# An antibody Fv against a RelE/ParE family toxin

The target is a type II toxin-antitoxin system RelE/ParE family toxin from Hafniaceae, or possibly one domain of it: MQHGLEPRHWKPRNDLGAGVTEIRINEDNNQHRIIYVATFHECIYVLHCFVKKTQKTSQKDNEIVALRYQEIIKERSLKHG

The starting binder is an antibody Fv: VH: QVQLQESGPGLVKPSETLSLTCTVSGGKSSNIIHIEGWIRQPPGKGLEWIGSIFIKVLHYYNPSLKSRVTISVDTSKNQFSLKMNSMTAADTAVYYCARNGGEFTKYYFIVIPPHFKYWGQGTLVTVSS VL: QSALTQPPSVSGAPGQRVAISCTGSSALSGGGPEFHWYQQLPRTAPKLLIYGKKPRISGVPDRFSGSQSGTSASLVITGLQPEDEADYFCQSSDPGGMVLVFGTGTKVTVL

Folding the sequences together gives this model.
Amino acid sequence: MQHGLEPRHWKPRNDLGAGVTEIRINEDNNQHRIIYVATFHECIYVLHCFVKKTQKTSQKDNEIVALRYQEIIKERSLKHG
Amino acid sequence: QVQLQESGPGLVKPSETLSLTCTVSGGKSSNIIHIEGWIRQPPGKGLEWIGSIFIKVLHYYNPSLKSRVTISVDTSKNQFSLKMNSMTAADTAVYYCARNGGEFTKYYFIVIPPHFKYWGQGTLVTVSS
Amino acid sequence: QSALTQPPSVSGAPGQRVAISCTGSSALSGGGPEFHWYQQLPRTAPKLLIYGKKPRISGVPDRFSGSQSGTSASLVITGLQPEDEADYFCQSSDPGGMVLVFGTGTKVTVL
């Protein structure tokens, strides 16, 4: 089991990259929103993280995540290519 | 700066459940971007990874132990715990808690390597009737 | 879960070079996992020496180096010192990501 939360607290974001997941975690009166990919062998990549009480993921945040995902793909290709 | 300390019983009867707690100090409690895990070492033997937890919610377990292991977190106490059911003499070992190092990359995203940089001192758990 | 095999022991005189192999199963395919190395002094917790292809961890002597190719990795100690006498473990992930495995361990003896 990769996710231990109710479905409403996480969702796949394959629109931003294959294997990308968005998760919301409430801790110490803080709301963490974490966008990550954990399907690669070498490590987990955290693409974006928010620690704000009510902020939702914006279009600008989505663009940042998508760009960072492509940077990872490029970097991984160069290391194996 | 980050420090980990195991606590729990040193003696467990066969078939009972082991319960260990790792207390983490010296880090910021608001930083949840890390991997915390449990590793054991039978006396005179090698290291065996038991399981890990990422960002307080994502669990990963050694397939050979998965059926009897649970890792949990208590964020209010900055602790994470191991429960292992159905203990036998073969489970006698030093149990370590551990945490990866926090890192960022030159690409403005965080790389979380599946390694352990910070370790507790270890606690011997003996399973004996 | 795949095992990582290491020689049970290696030895060398002070100043010599020793190498510790770490061999995974042939079931590892595609972009292979990275290998990490730990030193364990007697009656102490393991200490991370090298992770992946990165430079040594701060405070680790430059006589320690790691390399990897495919399903295998090697830890090399050049200029062996008496304080290097310890157990050494490699660690990697199983195919499929974050299922971790430690190598069988190697005792280094300084003669």

The site spans several target strands, their neighbouring loops and a helix. CDR-H1 and CDR-H2 cover hydrophobic strand residues, including Ile25 and Ile34. CDR-H3 pairs its backbone with Ile44 and Val46 and reaches the helix at Arg68 and Ile72, while the light chain meets Glu42 and Ile44.

Binder residues carry H: or L: for the heavy or light chain, and target residues have no prefix. Numbering is sequential along each chain. All structures and outcomes here are computed predictions, and none comes from an experiment.

## The strands and the helix

The first design combines H:F54L, H:L58S and H:V111F. Originally, H:Phe54 rests on Ile44, H:Leu58 on His3 and Tyr36, and H:Val111 on Cys43 and Tyr45. The combination is worth a look, because it is predicted to impair binding, leaving the starting design as the running best. H:Leu54 touches Tyr36 and Ile44, H:Ser58 hydrogen-bonds to His3 and Tyr36, and H:Phe111 keeps valine's partners. Smaller CDR-H2 side chains may bury less hydrophobic surface, but no substitution is isolated.

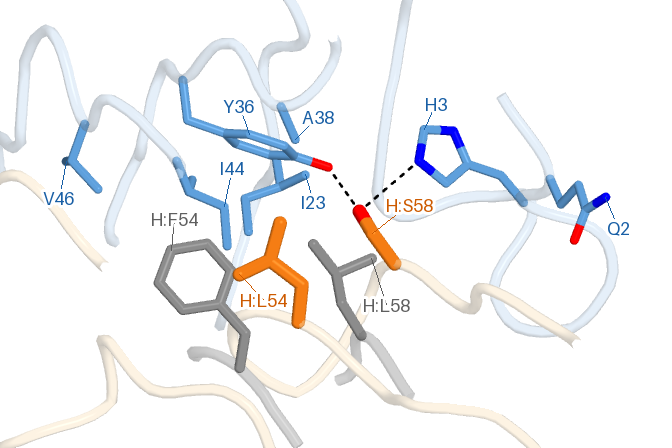
H:L58S and H:F54L near His3, Tyr36 and Ile44, with old side chains gray, new ones orange and target residues blue. The close-ups each come from a single predicted structure, whose polar contacts are dashed; only those that persist from model to model count as bonds in the text.

H:F109I replaces a ring lying against Tyr45, Arg68 and Ile72. From what the model says, it likely enhances binding greatly, and this design becomes the running best. Isoleucine touches the same residues, so the contacts alone do not explain the gain. A compact, β-branched side chain may fit better between strand and helix.

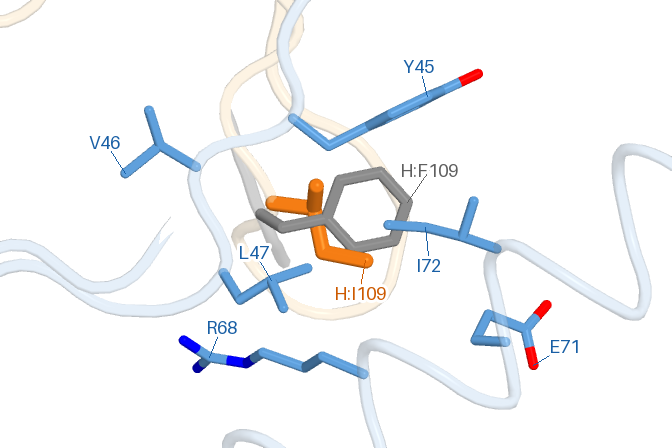
H:F109I beside Tyr45, Arg68 and Ile72.

## The His41 loop

L:P95V changes a CDR-L3 proline that only grazes His41. In the calculations, it appears to be neutral, and it is not kept. The valine finds no lasting contact with the target, which may be why so little changes.

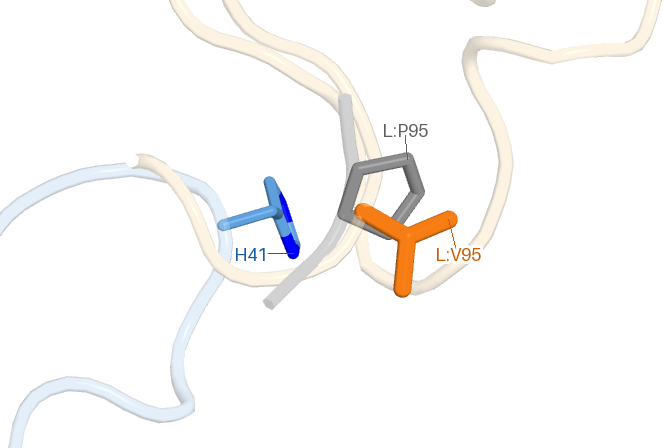
L:P95V with His41.

The next design joins L:P95V to H:G101D and L:G30N. The proline skims His41, and neither glycine has a steady partner. Introducing all three is expected to leave binding about the same, so the running best stands. This time L:Val95 forms a backbone hydrogen bond with His41 and contacts His41 and Cys43, while the other two stay unengaged. Heavy-chain packing lost at Ile25 and Val46 may offset this.

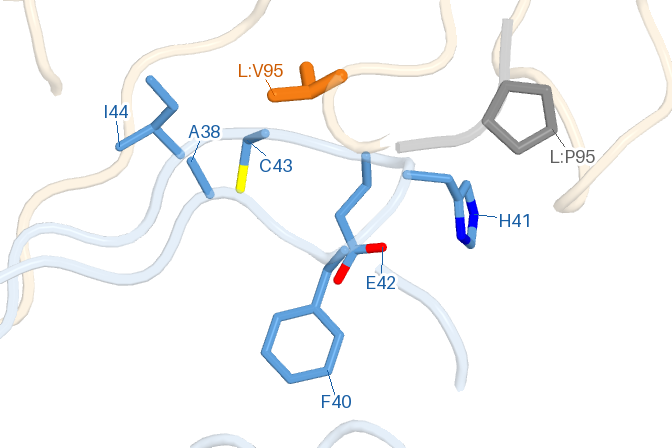
L:P95V near His41 and Cys43, with the old binder laid onto the new pose.

## CDR-H2 and the hydrophobic strand surface

H:V57R replaces a valine nestled against Leu5 and Ile25. Bearing this substitution, the binder is predicted to bind far less strongly, and the design is dropped. Arginine touches Ile23 instead, the binder shifts, and H:Ile109 loses Arg68 and Ile72. A long, charged side chain probably suits this nonpolar patch poorly, with effects that reach across the interface.

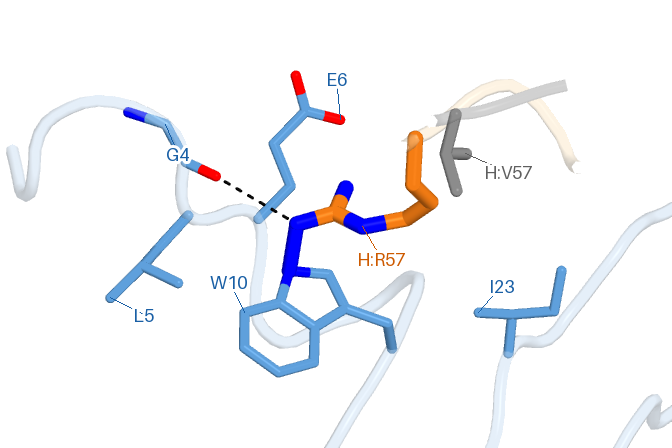
H:V57R near Leu5 and Ile23, with the old binder laid onto the new pose.

H:I55L, H:Y107I and H:V111G come together. H:Ile55 covers Ile23, Ile25 and Ile34, H:Tyr107 brushes Arg68 and Glu71, and H:Val111 sits on Cys43 and Tyr45. The computed consequence: greatly weakened binding, and nothing is kept. H:Leu55 retains only Ile34, and H:Gly111 hardly reaches the target. In a shifted pose, H:Ile107 takes over Arg68 and Ile72 from H:Ile109. Lost packing at H:55 and H:111 is a plausible cause.

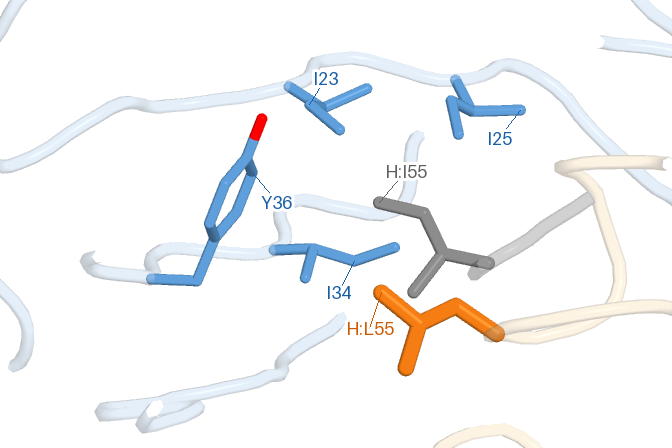
H:I55L among Ile23, Ile25, Ile34 and Tyr36.

Another design groups H:I55L with H:F54V and H:Y108R. In the running best, H:Ile55 meets its isoleucine cluster, H:Phe54 lies on Tyr36 and Ile44, and H:Tyr108 grazes Val46 and Arg68. This set deserves attention because it impairs modelled binding, and it is set aside. H:Val54 keeps only Ile44, H:Leu55 moves to Tyr36, and H:Arg108 brings positive charge close to Arg68. Poorer packing and repulsion could both contribute.

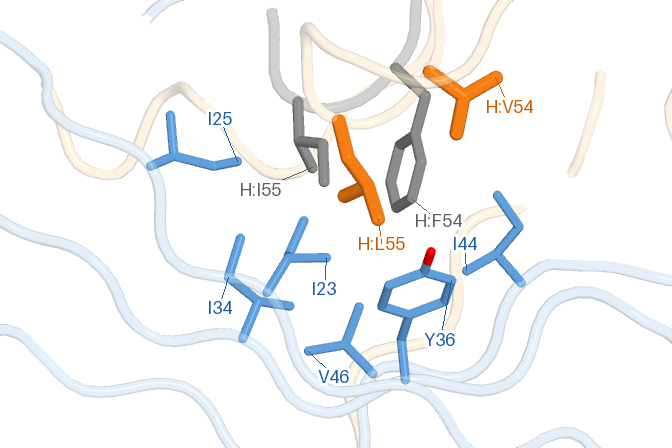
H:I55L and H:F54V near Ile25, Ile34, Tyr36 and Ile44.

H:F54Y adds a hydroxyl to the ring on Tyr36 and Ile44. It comes with H:Y61F and L:G32D, at positions in faint contact with Gln2 and His41 respectively. According to the model, the trio likely diminishes binding sharply, so the running best is unchanged. H:Tyr54 loses Tyr36, and the other two new residues have no stable contacts. Placing a hydroxyl on a hydrophobic surface may be costly, though its effect cannot be separated here.

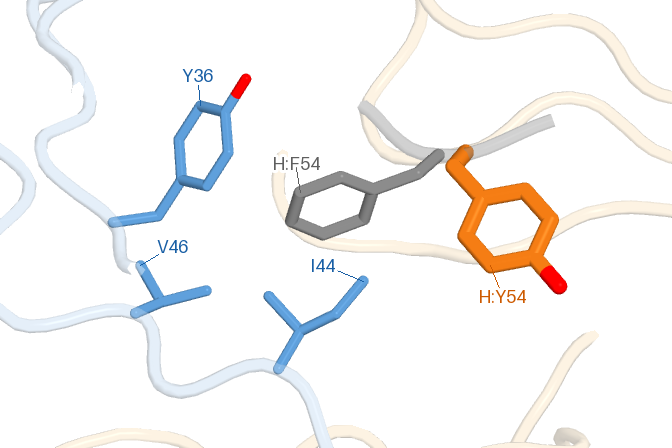
H:F54Y beside Tyr36, Ile44 and Val46.

## CDR-L3 and the helix edge

Next come H:Y108G, L:G30N and L:P95V. The tyrosine lightly touches Val46 and Arg68, the glycine has no steady partner, and the proline skims Glu42's neighbour His41. In the calculations, the set appears to boost binding, and all three enter the running best.

L:Val95 now lies against Ala38, His41, Cys43 and Ile44 and bonds to the His41 backbone. L:Glu34 also hydrogen-bonds to His41, while H:Gly108 and L:Asn30 make only glancing contacts. Unlike proline, valine has a backbone NH to donate. Yet both light-chain substitutions appeared in an earlier neutral design, so the gain may depend on their combination with a more flexible H:108.

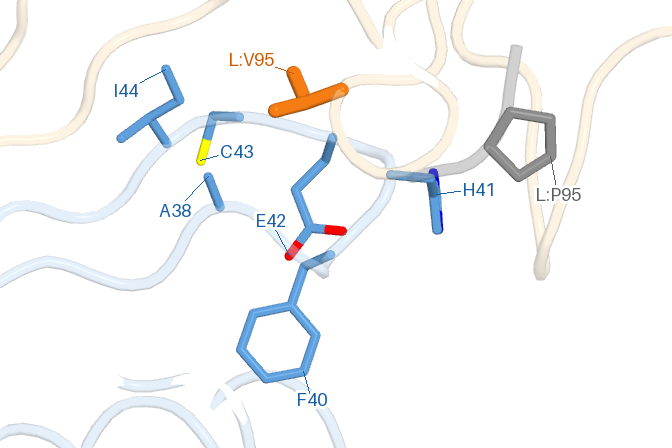
L:P95V near Ala38, His41, Cys43 and Ile44, with the old binder laid onto the new pose.

H:Y61F, H:Y107S and L:G96P follow. Beforehand, H:Tyr61 has no lasting contact, H:Tyr107 has a backbone hydrogen bond to Arg68, and L:Gly96 pairs with the Phe40 backbone. Introducing them is predicted to raise binding, and all are carried forward. H:Ser107 keeps the Arg68 bond and adds one to Glu71, while L:Pro96 trades its hydrogen bond for packing against Thr39 and Phe40. H:Phe61 stays unengaged. The new helix bond, a stiffer CDR-L3, or both may help.

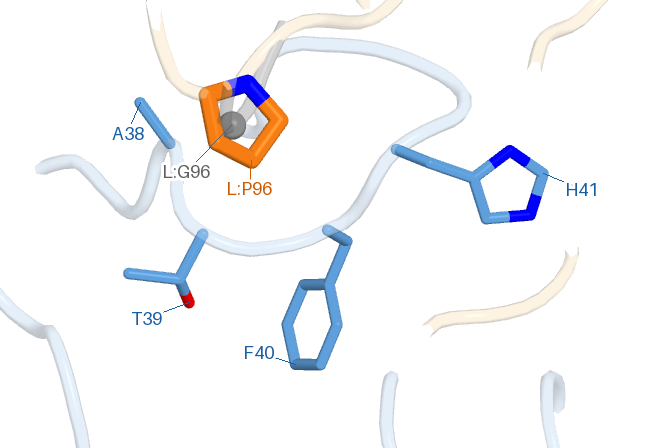
L:G96P beside Thr39 and Phe40.

L:N30S alters an asparagine at the fringe of His41. With this substitution, the binder is expected to bind with much the same strength, and asparagine stays. Serine makes no consistent contact, suggesting that this position contributes little.

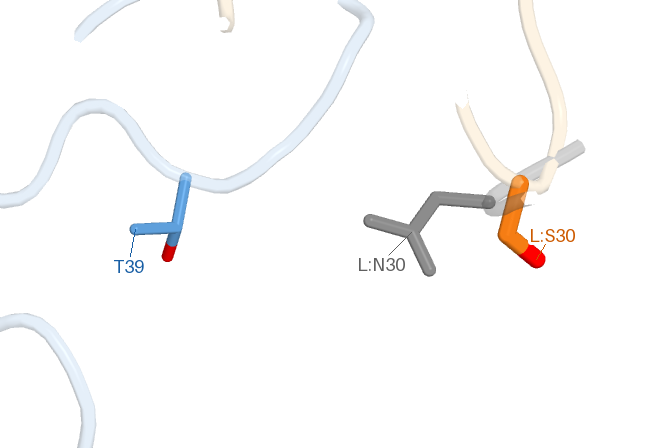
L:N30S with Thr39.

## The Leu5 patch and the Ile44 strand

The next design combines H:V57Y, H:I112L and L:N30S. H:Val57 contacts Leu5, Glu6, Pro7 and Ile25, H:Ile112 holds Ile44 through backbone bonding and packing, and L:Asn30 brushes His41. The design is instructive because it hardly moves predicted binding, and it is not adopted. H:Tyr57 covers Leu5, Ile23 and Ile25, H:Leu112 preserves both Ile44 interactions, and L:Ser30 gains a backbone hydrogen bond to His41. Tolerance of tyrosine suggests that arginine's problem at H:57 is more charge than size.

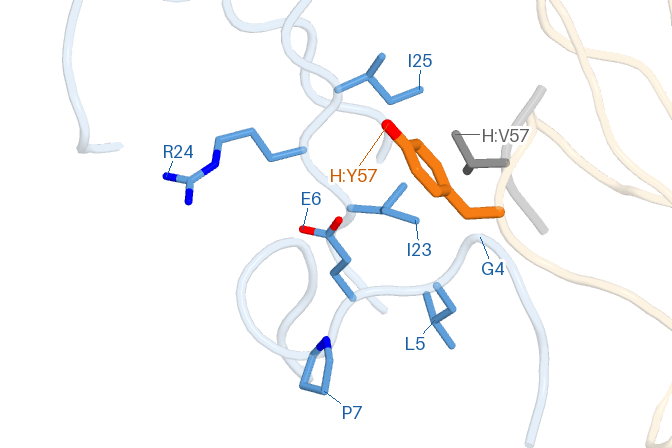
H:V57Y near Leu5, Ile23 and Ile25.

H:K56R exchanges a lysine that leans on Leu5. From what the model says, it likely has no real effect on binding, so lysine remains. Arginine forms a salt bridge with Glu27, but both this position and framework H:Thr75 let go of Leu5. The ion pair may merely compensate for the lost packing.

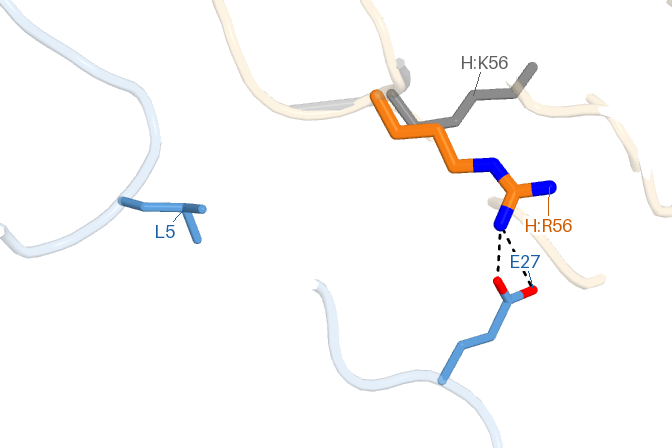
H:K56R with Leu5 and Glu27.

H:I112V, H:P113F and L:V95I are tried together. H:Ile112 pairs with Ile44, H:Pro113 skims Glu42 and Cys43, and L:Val95 touches Ala38, His41 and Cys43. As computed, the set appears to be neutral, and the running best holds. The backbone bonds survive, H:Phe113 meets Cys43, and L:Ile95 adds Phe40 and Ile44. However, H:Phe54 loses Tyr36 and L:Pro96 loses Phe40, so packing may simply be redistributed.

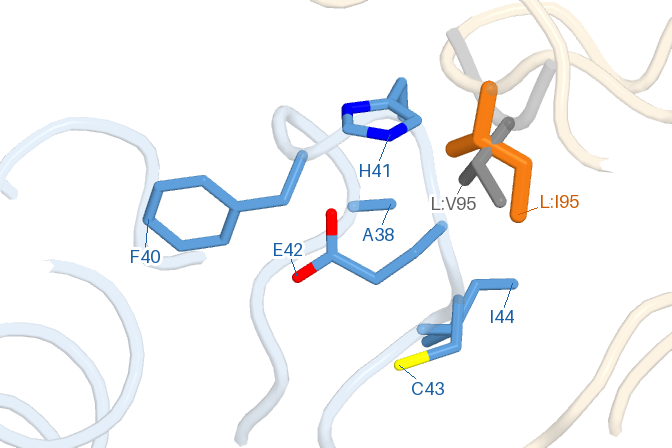
L:V95I among Ala38, Phe40, His41, Cys43 and Ile44.

Another design carries H:I32P, H:I112D and L:P96I. H:Ile32 contacts Leu5, His32 and Ile34, H:Ile112 lies along Ile44, and L:Pro96 covers Thr39 and Phe40. Introducing these is predicted to lower binding greatly, and they are discarded. H:Pro32 has no steady contact, whereas L:Ile96 adds His41. H:Asp112 keeps both Ile44 interactions but sets a charge against a nonpolar side chain. That charge and the lost CDR-H1 packing are plausible causes.

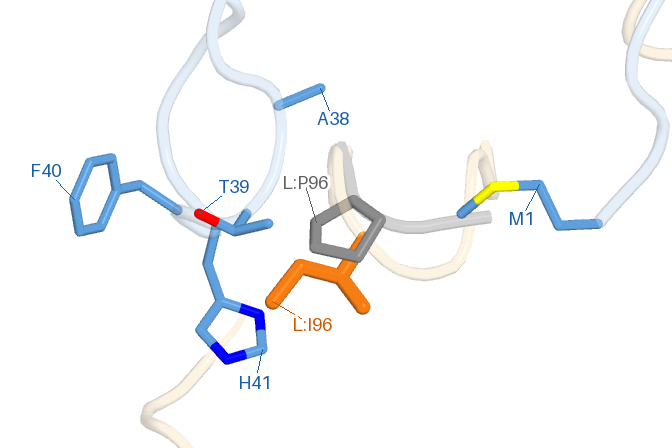
L:P96I near Thr39, Phe40 and His41.

L:G32E replaces a glycine whose backbone hydrogen-bonds to His41. Bearing glutamate, the binder has about the same modelled affinity, and glycine is retained. L:Glu32 rests against His41 instead of bonding to it, apparently an even exchange.

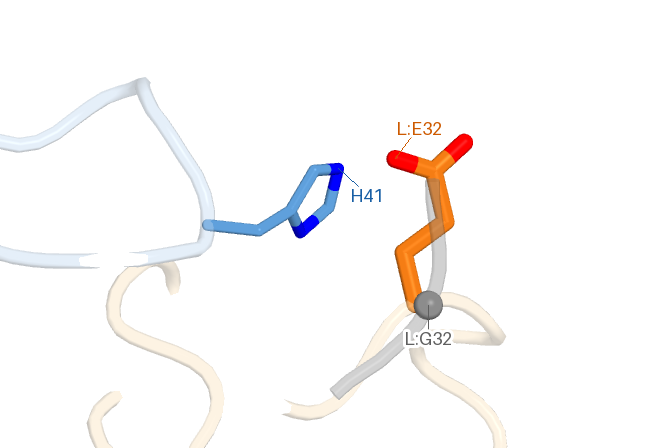
L:G32E beside His41.

H:I55E, H:S107I and H:I112Y alter separate regions. H:Ile55 sits on Ile23, Ile25 and Ile34, H:Ser107 bonds to Arg68 and Glu71, and H:Ile112 pairs with Ile44. The predicted consequence: much weaker binding, and none is kept. H:Glu55 scarcely reaches Ile25 and Ile34, H:Ile107 loses the Glu71 hydrogen bond, and H:Tyr112 moves its packing to Val46 while keeping its backbone bond. A carboxylate facing isoleucines is probably unfavorable, though all three changes may contribute.

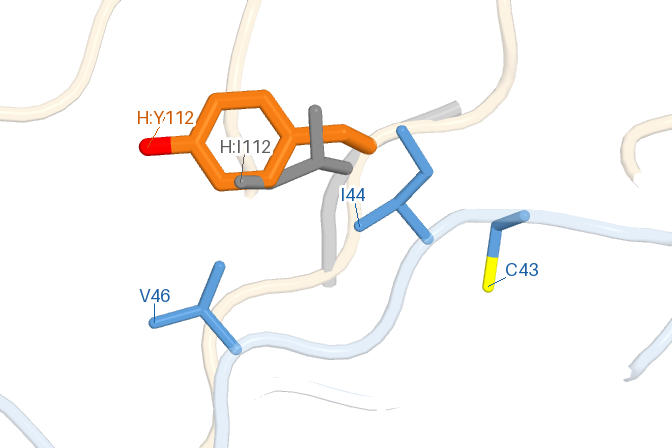
H:I112Y near Cys43, Ile44 and Val46.

## The whole interface

The overall best design carries H:Y61F, H:Y107S, H:Y108G, H:F109I, L:G30N, L:P95V and L:G96P. It is predicted to bind far better than the start, with a confidently modelled interface.

Its sequence is: VH: QVQLQESGPGLVKPSETLSLTCTVSGGKSSNIIHIEGWIRQPPGKGLEWIGSIFIKVLHYFNPSLKSRVTISVDTSKNQFSLKMNSMTAADTAVYYCARNGGEFTKSGIIVIPPHFKYWGQGTLVTVSS VL: QSALTQPPSVSGAPGQRVAISCTGSSALSNGGPEFHWYQQLPRTAPKLLIYGKKPRISGVPDRFSGSQSGTSASLVITGLQPEDEADYFCQSSDVPGMVLVFGTGTKVTVL

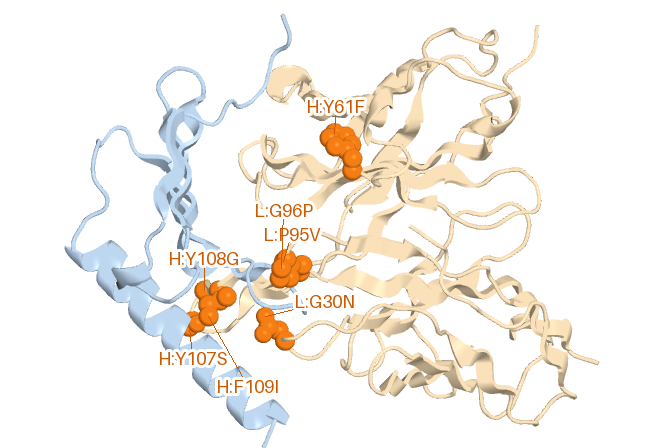
The final complex, with the target pale blue, the binder pale orange and side chains that differ from the start as orange spheres.

The predictions favor hydrophobic cover for the target's strands, supplied by H:Ile32, H:Ile33, H:Phe54, H:Ile55 and an uncharged residue such as valine at H:57. In CDR-H3, they favor aliphatic residues from H:109 to H:112, with backbone pairing to Ile44 and Val46. Isoleucine at H:109 is the only gain traced to a single substitution.

Around this core, the favored combinations place a small hydrogen-bonding serine at H:107 near Glu71, glycine at H:108, a β-branched residue at L:95 against the His41 loop, and proline at L:96. The changes tried singly at L:30, L:32 and H:56 make little predicted difference.

The clearest thing to avoid is arginine at H:57. Less certainly, because the evidence comes from combined substitutions, the predictions disfavor acidic residues at H:55 or H:112, tyrosine at H:112, replacing H:Phe54 or H:Ile55, and removing the packing of H:Ile32 or H:Val111.